# Mutating a nanobody against a Brevundimonas endonuclease domain protein

The target is an endonuclease domain-containing protein from Brevundimonas.

Target sequence, possibly a single domain: MRAPVLTQKRAKSLRRSMSPPEAAIWLRIRQRVPGRPTFRRQHAIGPFILDFYCASRKLAVEVDGGGHFDQAQAEHDRRRTVWLNGRGVRVVRLLASDVLRDADEAAETIWRHARGDLASEDEVP

Starting nanobody, numbered sequentially like the target: QVQLVESGGGLVQAGGSLRLSCAASGSISSFYATGWYRQAPGKQRELVAAIFSGGSTKYADSVKGRFTLSRDNAKNTVYLQMNSLKPEDTAVYYCNVLSFRSYWGQGTQVTVSS

This is the structural model for those sequences.
Amino acid sequence: MRAPVLTQKRAKSLRRSMSPPEAAIWLRIRQRVPGRPTFRRQHAIGPFILDFYCASRKLAVEVDGGGHFDQAQAEHDRRRTVWLNGRGVRVVRLLASDVLRDADEAAETIWRHARGDLASEDEVP
Amino acid sequence: QVQLVESGGGLVQAGGSLRLSCAASGSISSFYATGWYRQAPGKQRELVAAIFSGGSTKYADSVKGRFTLSRDNAKNTVYLQMNSLKPEDTAVYYCNVLSFRSYWGQGTQVTVSS
Repeated sequence: MRAPVLTQKRAKSLRRSMSPPEAAIWLRIRQRVPGRPTFRRQHAIGPFILDFYCASRKLAVEVDGGGHFDQAQAEHDRRRTVWLNGRGVRVVRLLASDVLRDADEAAETIWRHARGDLASEDEVP
Repeated sequence: QVQLVESGGGLVQAGGSLRLSCAASGSISSFYATGWYRQAPGKQRELVAAIFSGGSTKYADSVKGRFTLSRDNAKNTVYLQMNSLKPEDTAVYYCNVLSFRSYWGQGTQVTVSS
């Protein structure tokens, strides 16, 4: 799904500025591996710009920096998720601290969500 | 960072009910599965009930029909309603969140007297 021209221009600008956890994730998921779905970074969709997006799985991946004291930001995030869910887009949020602690595990987490075999009975110890 | 806080355990007579709660303090990455395990003295820890991110649930055969798992996403809390309790249900119950990594609570004692 392509965003309006203005939003696309903003997305292009933002793609040149990645945070360290975003860069760590991108380094690992940008590779085109047979059998794995493809992600785009800083993907514009409607009024929003997603950190990473997999179109074939309608999966958005967001890195959350943890600004938890702002009620206006929390409401905006809720509305964003509702808007995305209404268009069939699933949202996976990863804490920046988790990503920085182990970026390889973060990438594997993303792949598991993208494969659609999330937390099956086989994954519960 | 993330602390899982369990509550609701205690001593109850056979046939009674208890409701366990597990709340995550702090932020966690999106989960794969969350639920409850239990460990009785001298036995291995076993799965009691889990809910998966896709909405499906799993229950141990020994608790099906008696225990109900539910989740409140707004409060980031999972509940285990335990009905028709038996002495065999006596154990330490642990909350688990499987996310970026596995998080465990400290456990809450459930004791069912005959």

All structures and binding changes here are computed predictions, with nothing measured in the lab.

## Trial 1

Problem: Our parent, the best design so far, is the starting nanobody. How would mutating its lysine 58 to histidine and arginine 101 to tryptophan change the predicted interaction?

Solution: It would weaken it greatly. In the parent, Lys58 in CDR2 rests against target Glu121, while Arg101 in CDR3 sits near the target's own Arg101. The variant removes that like-charge pairing, yet has no reliable placement, and we cannot separate the two mutations.

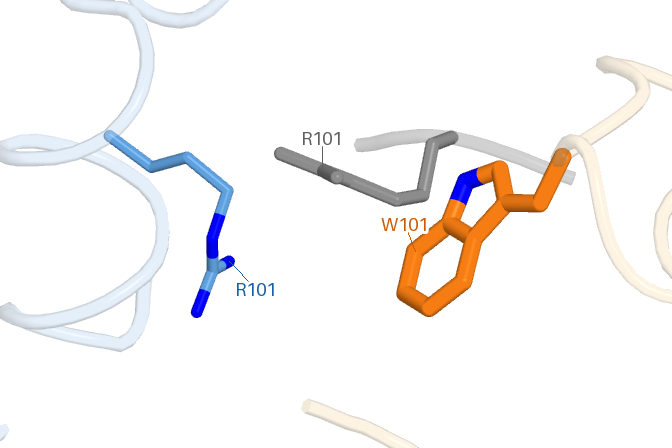
Arginine 101 to tryptophan, overlaid on the parent's pose near target Arg101, with the old side chain gray, the new one orange and target residues blue. The close-ups each come from a single predicted structure, whose polar contacts are dashed; only those that persist from model to model count as bonds in the text.

## Trial 2

Problem: Should lysine 58 to asparagine be considered a downgrade from the parent?

Solution: Yes, a large predicted downgrade, with no dependable pose. Asparagine is shorter than lysine and uncharged. Both replacements at this position suggest that target Glu121 favors a long, positive neighbor.

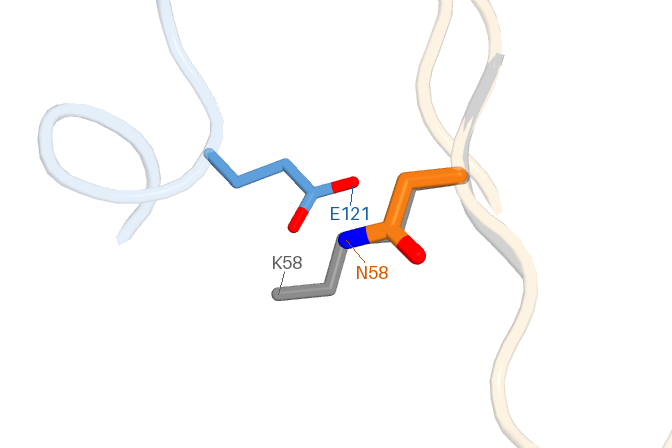
Lysine 58 to asparagine, overlaid on the parent's pose beside target Glu121.

## Trial 3

Problem: Are serine 27 to valine and serine 29 to asparagine, both in CDR1, harmful or helpful to the complex?

Solution: Very harmful, the prediction says. The parent's Ser27 touches target Leu95, while Ser29 lies against Leu94 and hydrogen-bonds to Asp98 and the Leu95 backbone. The variant's position is uncertain. Larger side chains may crowd this strand, though either mutation could be responsible.

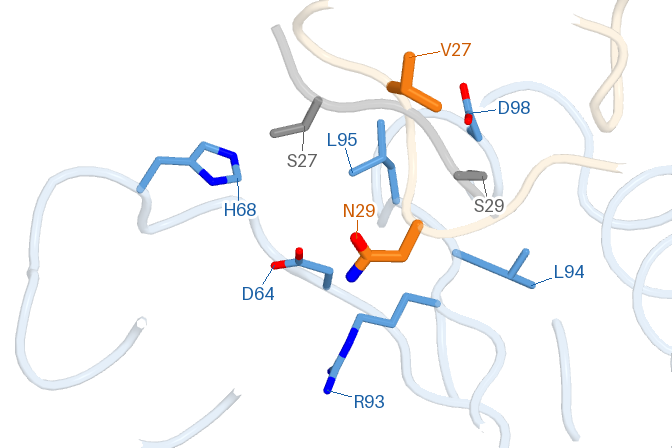
Serine 27 to valine and serine 29 to asparagine, overlaid on the parent's pose near target Arg93, Leu94, Leu95 and Asp98.

## Trial 4

Problem: Is phenylalanine 100 to asparagine better, worse or the same for predicted binding?

Solution: Far worse. Phe100 in CDR3 lies across target Asp98, Asp102, Glu105 and Ala106, and with asparagine no convincing complex emerges. Although this patch is acidic, its methyl and methylene groups offer nonpolar surface, which an amide probably covers poorly.

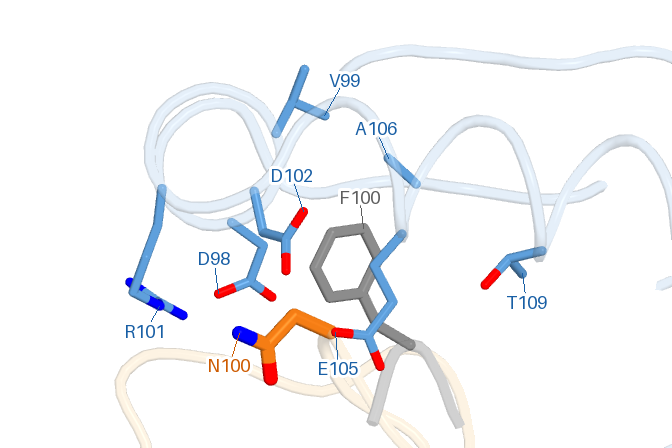
Phenylalanine 100 to asparagine, with target Asp98, Asp102, Glu105 and Ala106.

## Trial 5

Problem: How would serine 29 to glycine change the interaction?

Solution: It would weaken it in the prediction, plainly though less severely, and the pose becomes uncertain. Glycine has no hydroxyl to offer target Asp98 or the Leu95 backbone, and it loosens the loop. We can infer that serine's small polar side chain helps anchor CDR1.

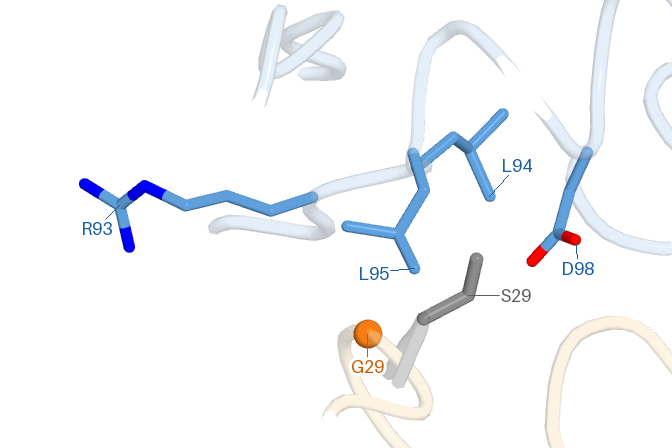
Serine 29 to glycine, with target Arg93, Leu94, Leu95 and Asp98.

## Trial 6

Problem: We would like to know whether phenylalanine 100 to glutamate is a downgrade.

Solution: Yes, a steep one by prediction, leaving no trustworthy arrangement. The mutation removes a nonpolar ring and would put a negative charge among target Asp98, Asp102 and Glu105. Repulsion plausibly compounds the lost packing.

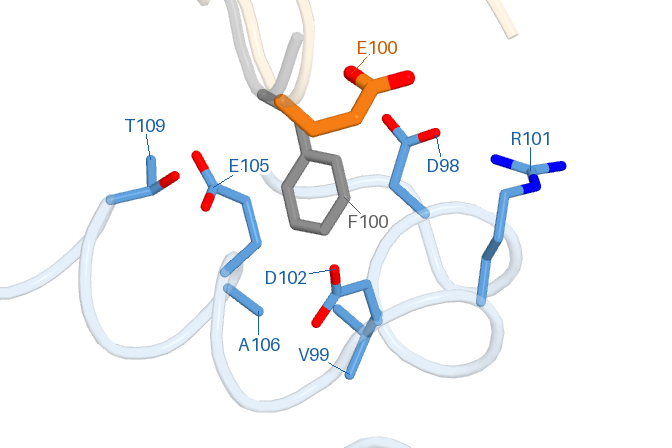
Phenylalanine 100 to glutamate, overlaid on the parent's pose near target Asp98, Asp102 and Glu105.

## Trial 7

Problem: Do phenylalanine 31 to tyrosine and tyrosine 103 to arginine harm or help the complex?

Solution: They are predicted to harm it badly, and the nanobody finds no settled position. Phe31 in CDR1 only grazes target His113, and Tyr103 in CDR3 only grazes Asp98. Such light contacts do not explain the loss.

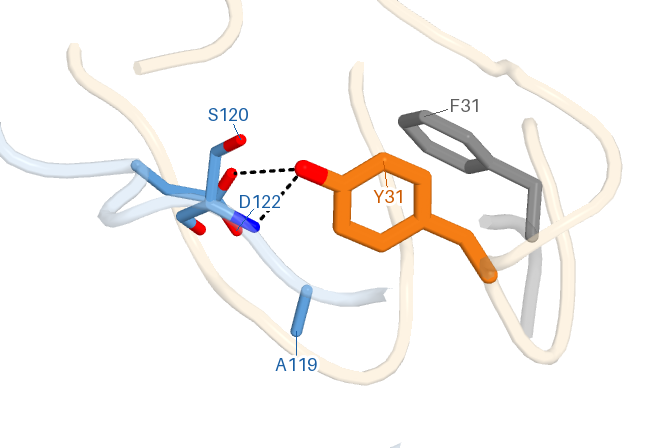
Phenylalanine 31 to tyrosine, with target Ala119, Ser120 and Asp122.

## Trial 8

Problem: Can you tell me whether phenylalanine 52 to valine is better, worse or the same as the parent?

Solution: Much worse for predicted binding, with the pose left unresolved. Phe52 in CDR2 covers Ser120, Glu121 and Val124 in the target's C-terminal tail. Valine is also hydrophobic, but probably lacks the reach and flat face to span them.

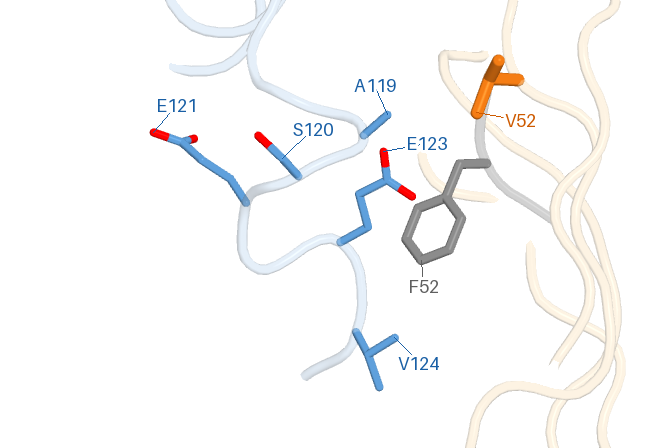
Phenylalanine 52 to valine, with target Ser120, Glu121 and Val124.

## Trial 9

Problem: How would isoleucine 28 to proline, together with serine 53 to glycine, change the interaction?

Solution: It would weaken sharply in the prediction, with no clear docking. Ile28 in CDR1 brushes target Leu95, and Ser53 in CDR2 has no lasting contact. Contacts tell us little here, although proline's rigidity or glycine's flexibility could disturb a loop.

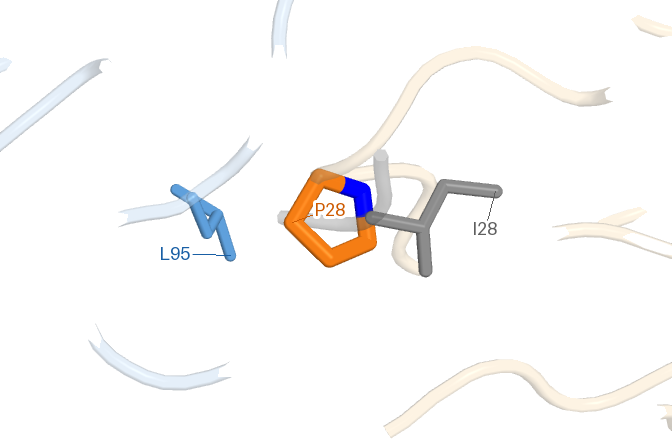
Isoleucine 28 to proline, beside target Leu95.

## Trial 10

Problem: Should we count phenylalanine 31 to leucine as a downgrade?

Solution: Yes, a plain predicted downgrade, and the placement is doubtful. Phe31 hardly meets target His113, so lost contact is an unlikely explanation. Its ring may instead support the shape of CDR1.

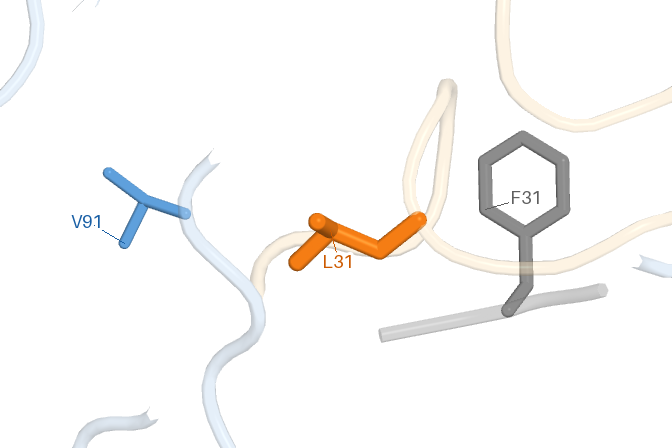
Phenylalanine 31 to leucine, overlaid on the parent's pose near target Val91.

## Trial 11

Problem: Are isoleucine 28 to phenylalanine and phenylalanine 52 to tyrosine harmful or helpful?

Solution: Helpful in the prediction, and this variant becomes the parent. Phe28 skims target Leu95 just as isoleucine does. Tyr52 keeps the packing against target Ser120 and Val124 but lets go of Glu121.

Elsewhere, the nanobody's Tyr32 gains a hydrogen bond to the target's Gly116 backbone, and the Ser99 backbone gains one to target Arg112, while Ser27 leaves Leu95. The benefit may come from this subtle reseating, and neither mutation can claim it alone.

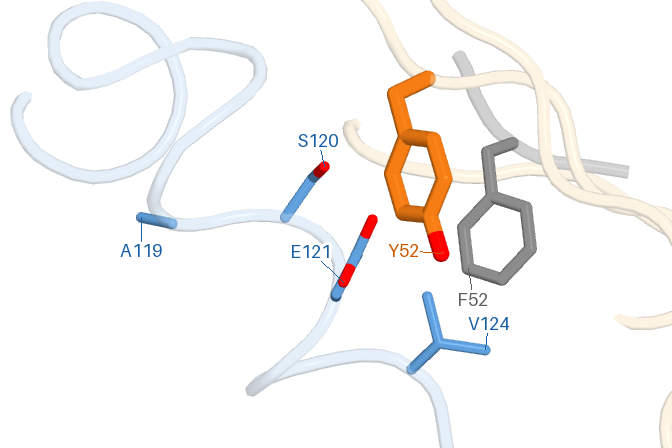
Phenylalanine 52 to tyrosine, with target Ser120, Glu121 and Val124.

## Trial 12

Problem: Is tyrosine 32 to serine better, worse or the same for predicted binding?

Solution: Far worse, with no credible pose. Tyr32 in CDR1 packs against target Arg112, His113 and Ser120, and hydrogen-bonds to the backbones of Gly116 and Ser120. Serine keeps a hydroxyl, but presumably cannot deliver it that far or replace the ring.

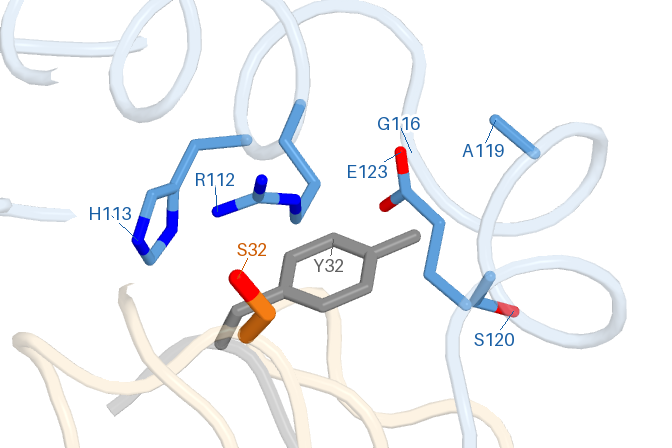
Tyrosine 32 to serine, overlaid on the parent's pose near target Arg112, His113, Gly116 and Ser120.

## Trial 13

Problem: How would serine 53 to phenylalanine and phenylalanine 100 to tyrosine change the interaction?

Solution: They would greatly weaken the predicted complex, leaving its geometry uncertain. In this parent, Ser53 hydrogen-bonds to target His113, and Phe100 contacts target Leu94, Asp98, Glu105, Ala106 and Thr109. Phe53 cannot make that bond, and Tyr100 adds a hydroxyl where space may be tight. Either could be the cause.

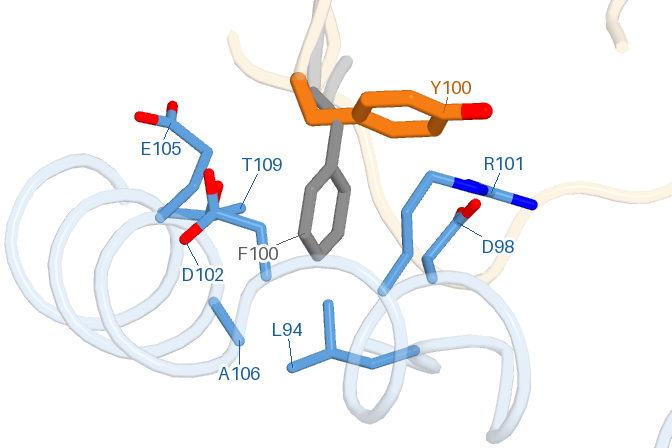
Phenylalanine 100 to tyrosine, overlaid on the parent's pose near target Leu94, Asp98, Glu105, Ala106 and Thr109.

## Trial 14

Problem: We would like to know whether glycine 55 to lysine with leucine 98 to histidine is a downgrade.

Solution: Yes, a major predicted downgrade, without a reliable fit. Gly55 in CDR2 lightly touches target Asp117, and Leu98 in CDR3 leans on target Glu123. Lysine beside an acid sounds attractive, but the turn may need glycine, or histidine may pack less well than leucine.

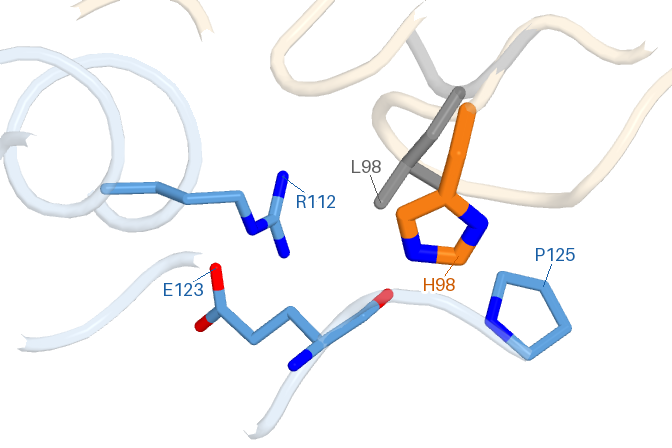
Leucine 98 to histidine, overlaid on the parent's pose near target Arg112, Glu123 and Pro125.

## Trial 15

Problem: Is phenylalanine 100 to valine harmful or helpful to the complex?

Solution: Helpful, by prediction, so Val100 is carried into the new parent. It keeps contact with target Asp98, Glu105 and Ala106 while giving up Leu94 and Thr109. The neighboring Ser99 switches its backbone hydrogen bond from target Arg112 to Thr109.

Set beside asparagine and glutamate, tried on the earlier parent, this suggests that the site wants nonpolar character more than size. A compact side chain may let CDR3 settle more comfortably against the helix.

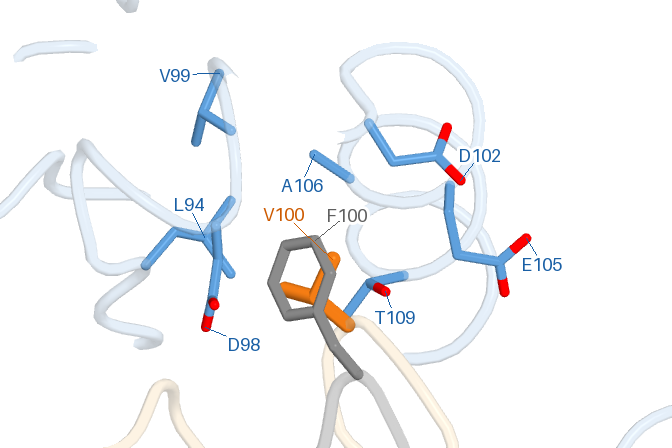
Phenylalanine 100 to valine, with target Leu94, Asp98, Glu105, Ala106 and Thr109.

## Trial 16

Problem: Can you tell me whether serine 56 to asparagine is better, worse or the same?

Solution: About the same for predicted binding, so the parent keeps serine. Ser56 in CDR2 touches target Asp117 and hydrogen-bonds to it through both backbone and side chain. Asn56 retains only the packing, which suggests that those bonds are dispensable here.

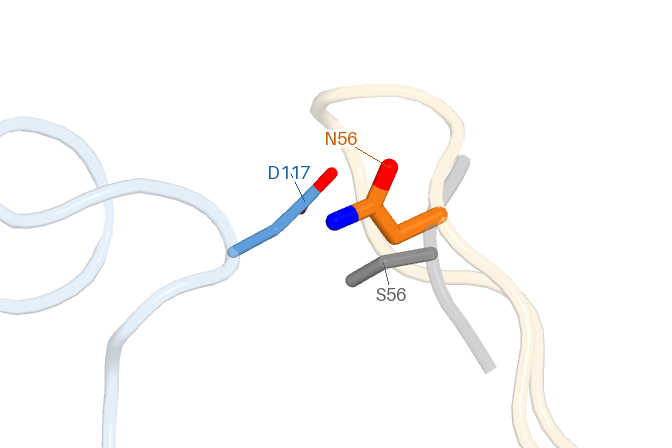
Serine 56 to asparagine, beside target Asp117.

## Trial 17

Problem: How would phenylalanine 31 to asparagine, combined with serine 56 to asparagine, change the interaction?

Solution: It would weaken it greatly, and the predicted pose shifts. Where Phe31 grazes target His113, Asn31 grazes Asp77 and Arg93, and Asn56 loses hold of target Asp117. The nanobody's Ser29 abandons Leu94, Leu95 and Asp98, while its Tyr32 moves to Asp64 and Arg93 and its Ser27 to Gly66.

Since Asn56 alone is roughly neutral, suspicion falls on position 31, again consistent with phenylalanine supporting CDR1.

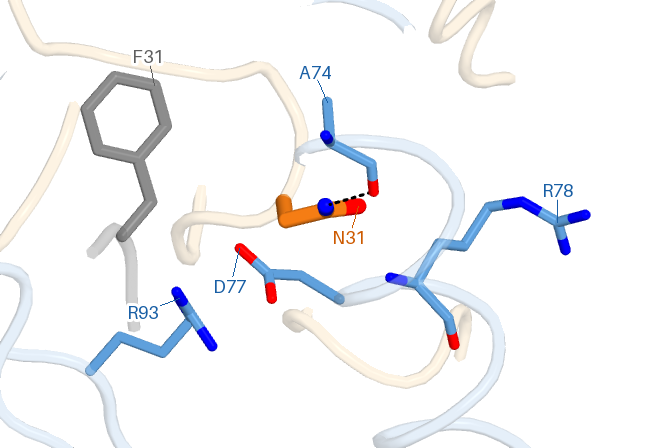
Phenylalanine 31 to asparagine, with the parent overlaid on the new pose near target Asp77 and Arg93.

## Trial 18

Problem: Should tyrosine 52 to tryptophan with tyrosine 103 to phenylalanine be considered a downgrade?

Solution: No, a predicted upgrade, and both mutations pass into the new parent. Tyr52 by now rests on target Asp117, whereas Trp52 also reaches Leu118 and Val124. Phe103 gives up tyrosine's faint contact with target Asp98.

The nanobody's Ser56 gains packing against target Leu118, and its Asn96 against Pro125, though Ser99 loses its bond to Thr109. The broader ring plausibly gathers the tail's hydrophobic residues, but we have not isolated its contribution.

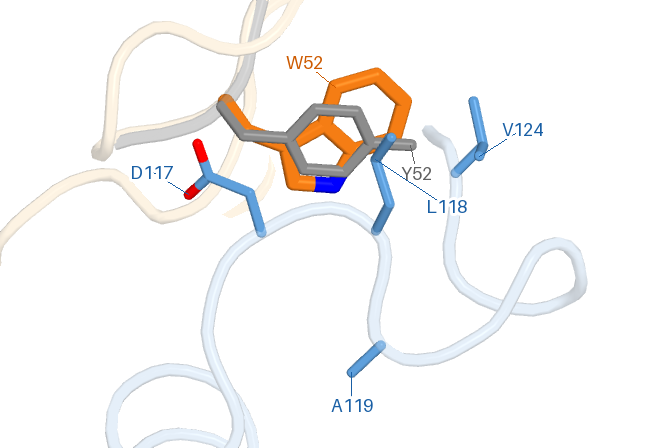
Tyrosine 52 to tryptophan, with target Asp117, Leu118 and Val124.

## Trial 19

Problem: Are glycine 35 to methionine and tryptophan 52 to arginine harmful or helpful?

Solution: Very harmful in the prediction, with no well-defined complex, so the parent stands. Arginine could pair with target Asp117, but seems a poor substitute for tryptophan against Leu118 and Val124. Gly35, at the end of CDR1, makes no persistent target contact, yet methionine could crowd its neighbors. The blame cannot be divided.

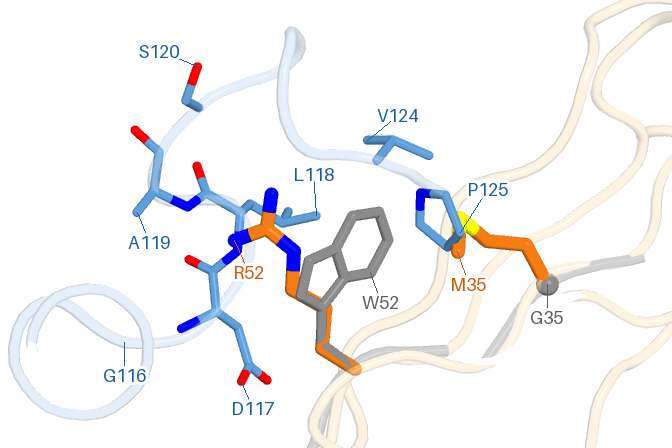
Glycine 35 to methionine and tryptophan 52 to arginine, overlaid on the parent's pose near target Asp117, Leu118 and Val124.

## What this target wants from a binder

The best design comes from trial 18 and carries Phe28, Trp52, Val100 and Phe103. It is predicted to bind far better than the start, with a confidently modelled interface.

Final sequence: QVQLVESGGGLVQAGGSLRLSCAASGSFSSFYATGWYRQAPGKQRELVAAIWSGGSTKYADSVKGRFTLSRDNAKNTVYLQMNSLKPEDTAVYYCNVLSVRSFWGQGTQVTVSS

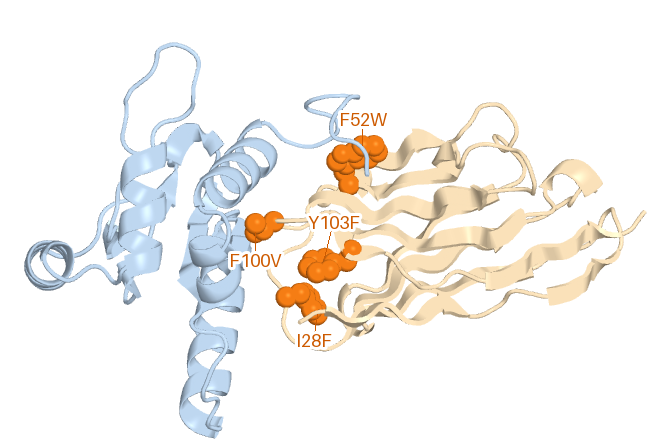
The whole final complex, with the target pale blue, the nanobody pale orange and side chains that differ from the start as orange spheres.

In CDR1, the predictions favor small polar residues along the target's strand: Ser29 bonds to Asp98 and the Leu95 backbone, and Ser30 to the Arg93 backbone. They also favor Tyr32, whose ring meets target Arg112 and His113 while it bonds to the Gly116 backbone, and Phe31 despite its slight contact.

Along the target's tail, they favor a large aromatic at nanobody position 52, over Leu118 and Val124, and lysine at 58, which ends in a salt bridge with Glu121. The nanobody's Gly54, Gly55 and Ser56 hydrogen-bond to target Asp117, though position 56 tolerates asparagine. Its Tyr37, Leu47, Asn96 and Leu98 surround the terminal Val124 and Pro125.

Against the target's Asp98, Glu105 and Ala106, they favor a compact hydrophobic residue at nanobody position 100. The changes they disfavor are a polar or acidic side chain there, shrinking the ring at 32 or 52, removing the charge at 58, and replacing Ser29 or Phe31.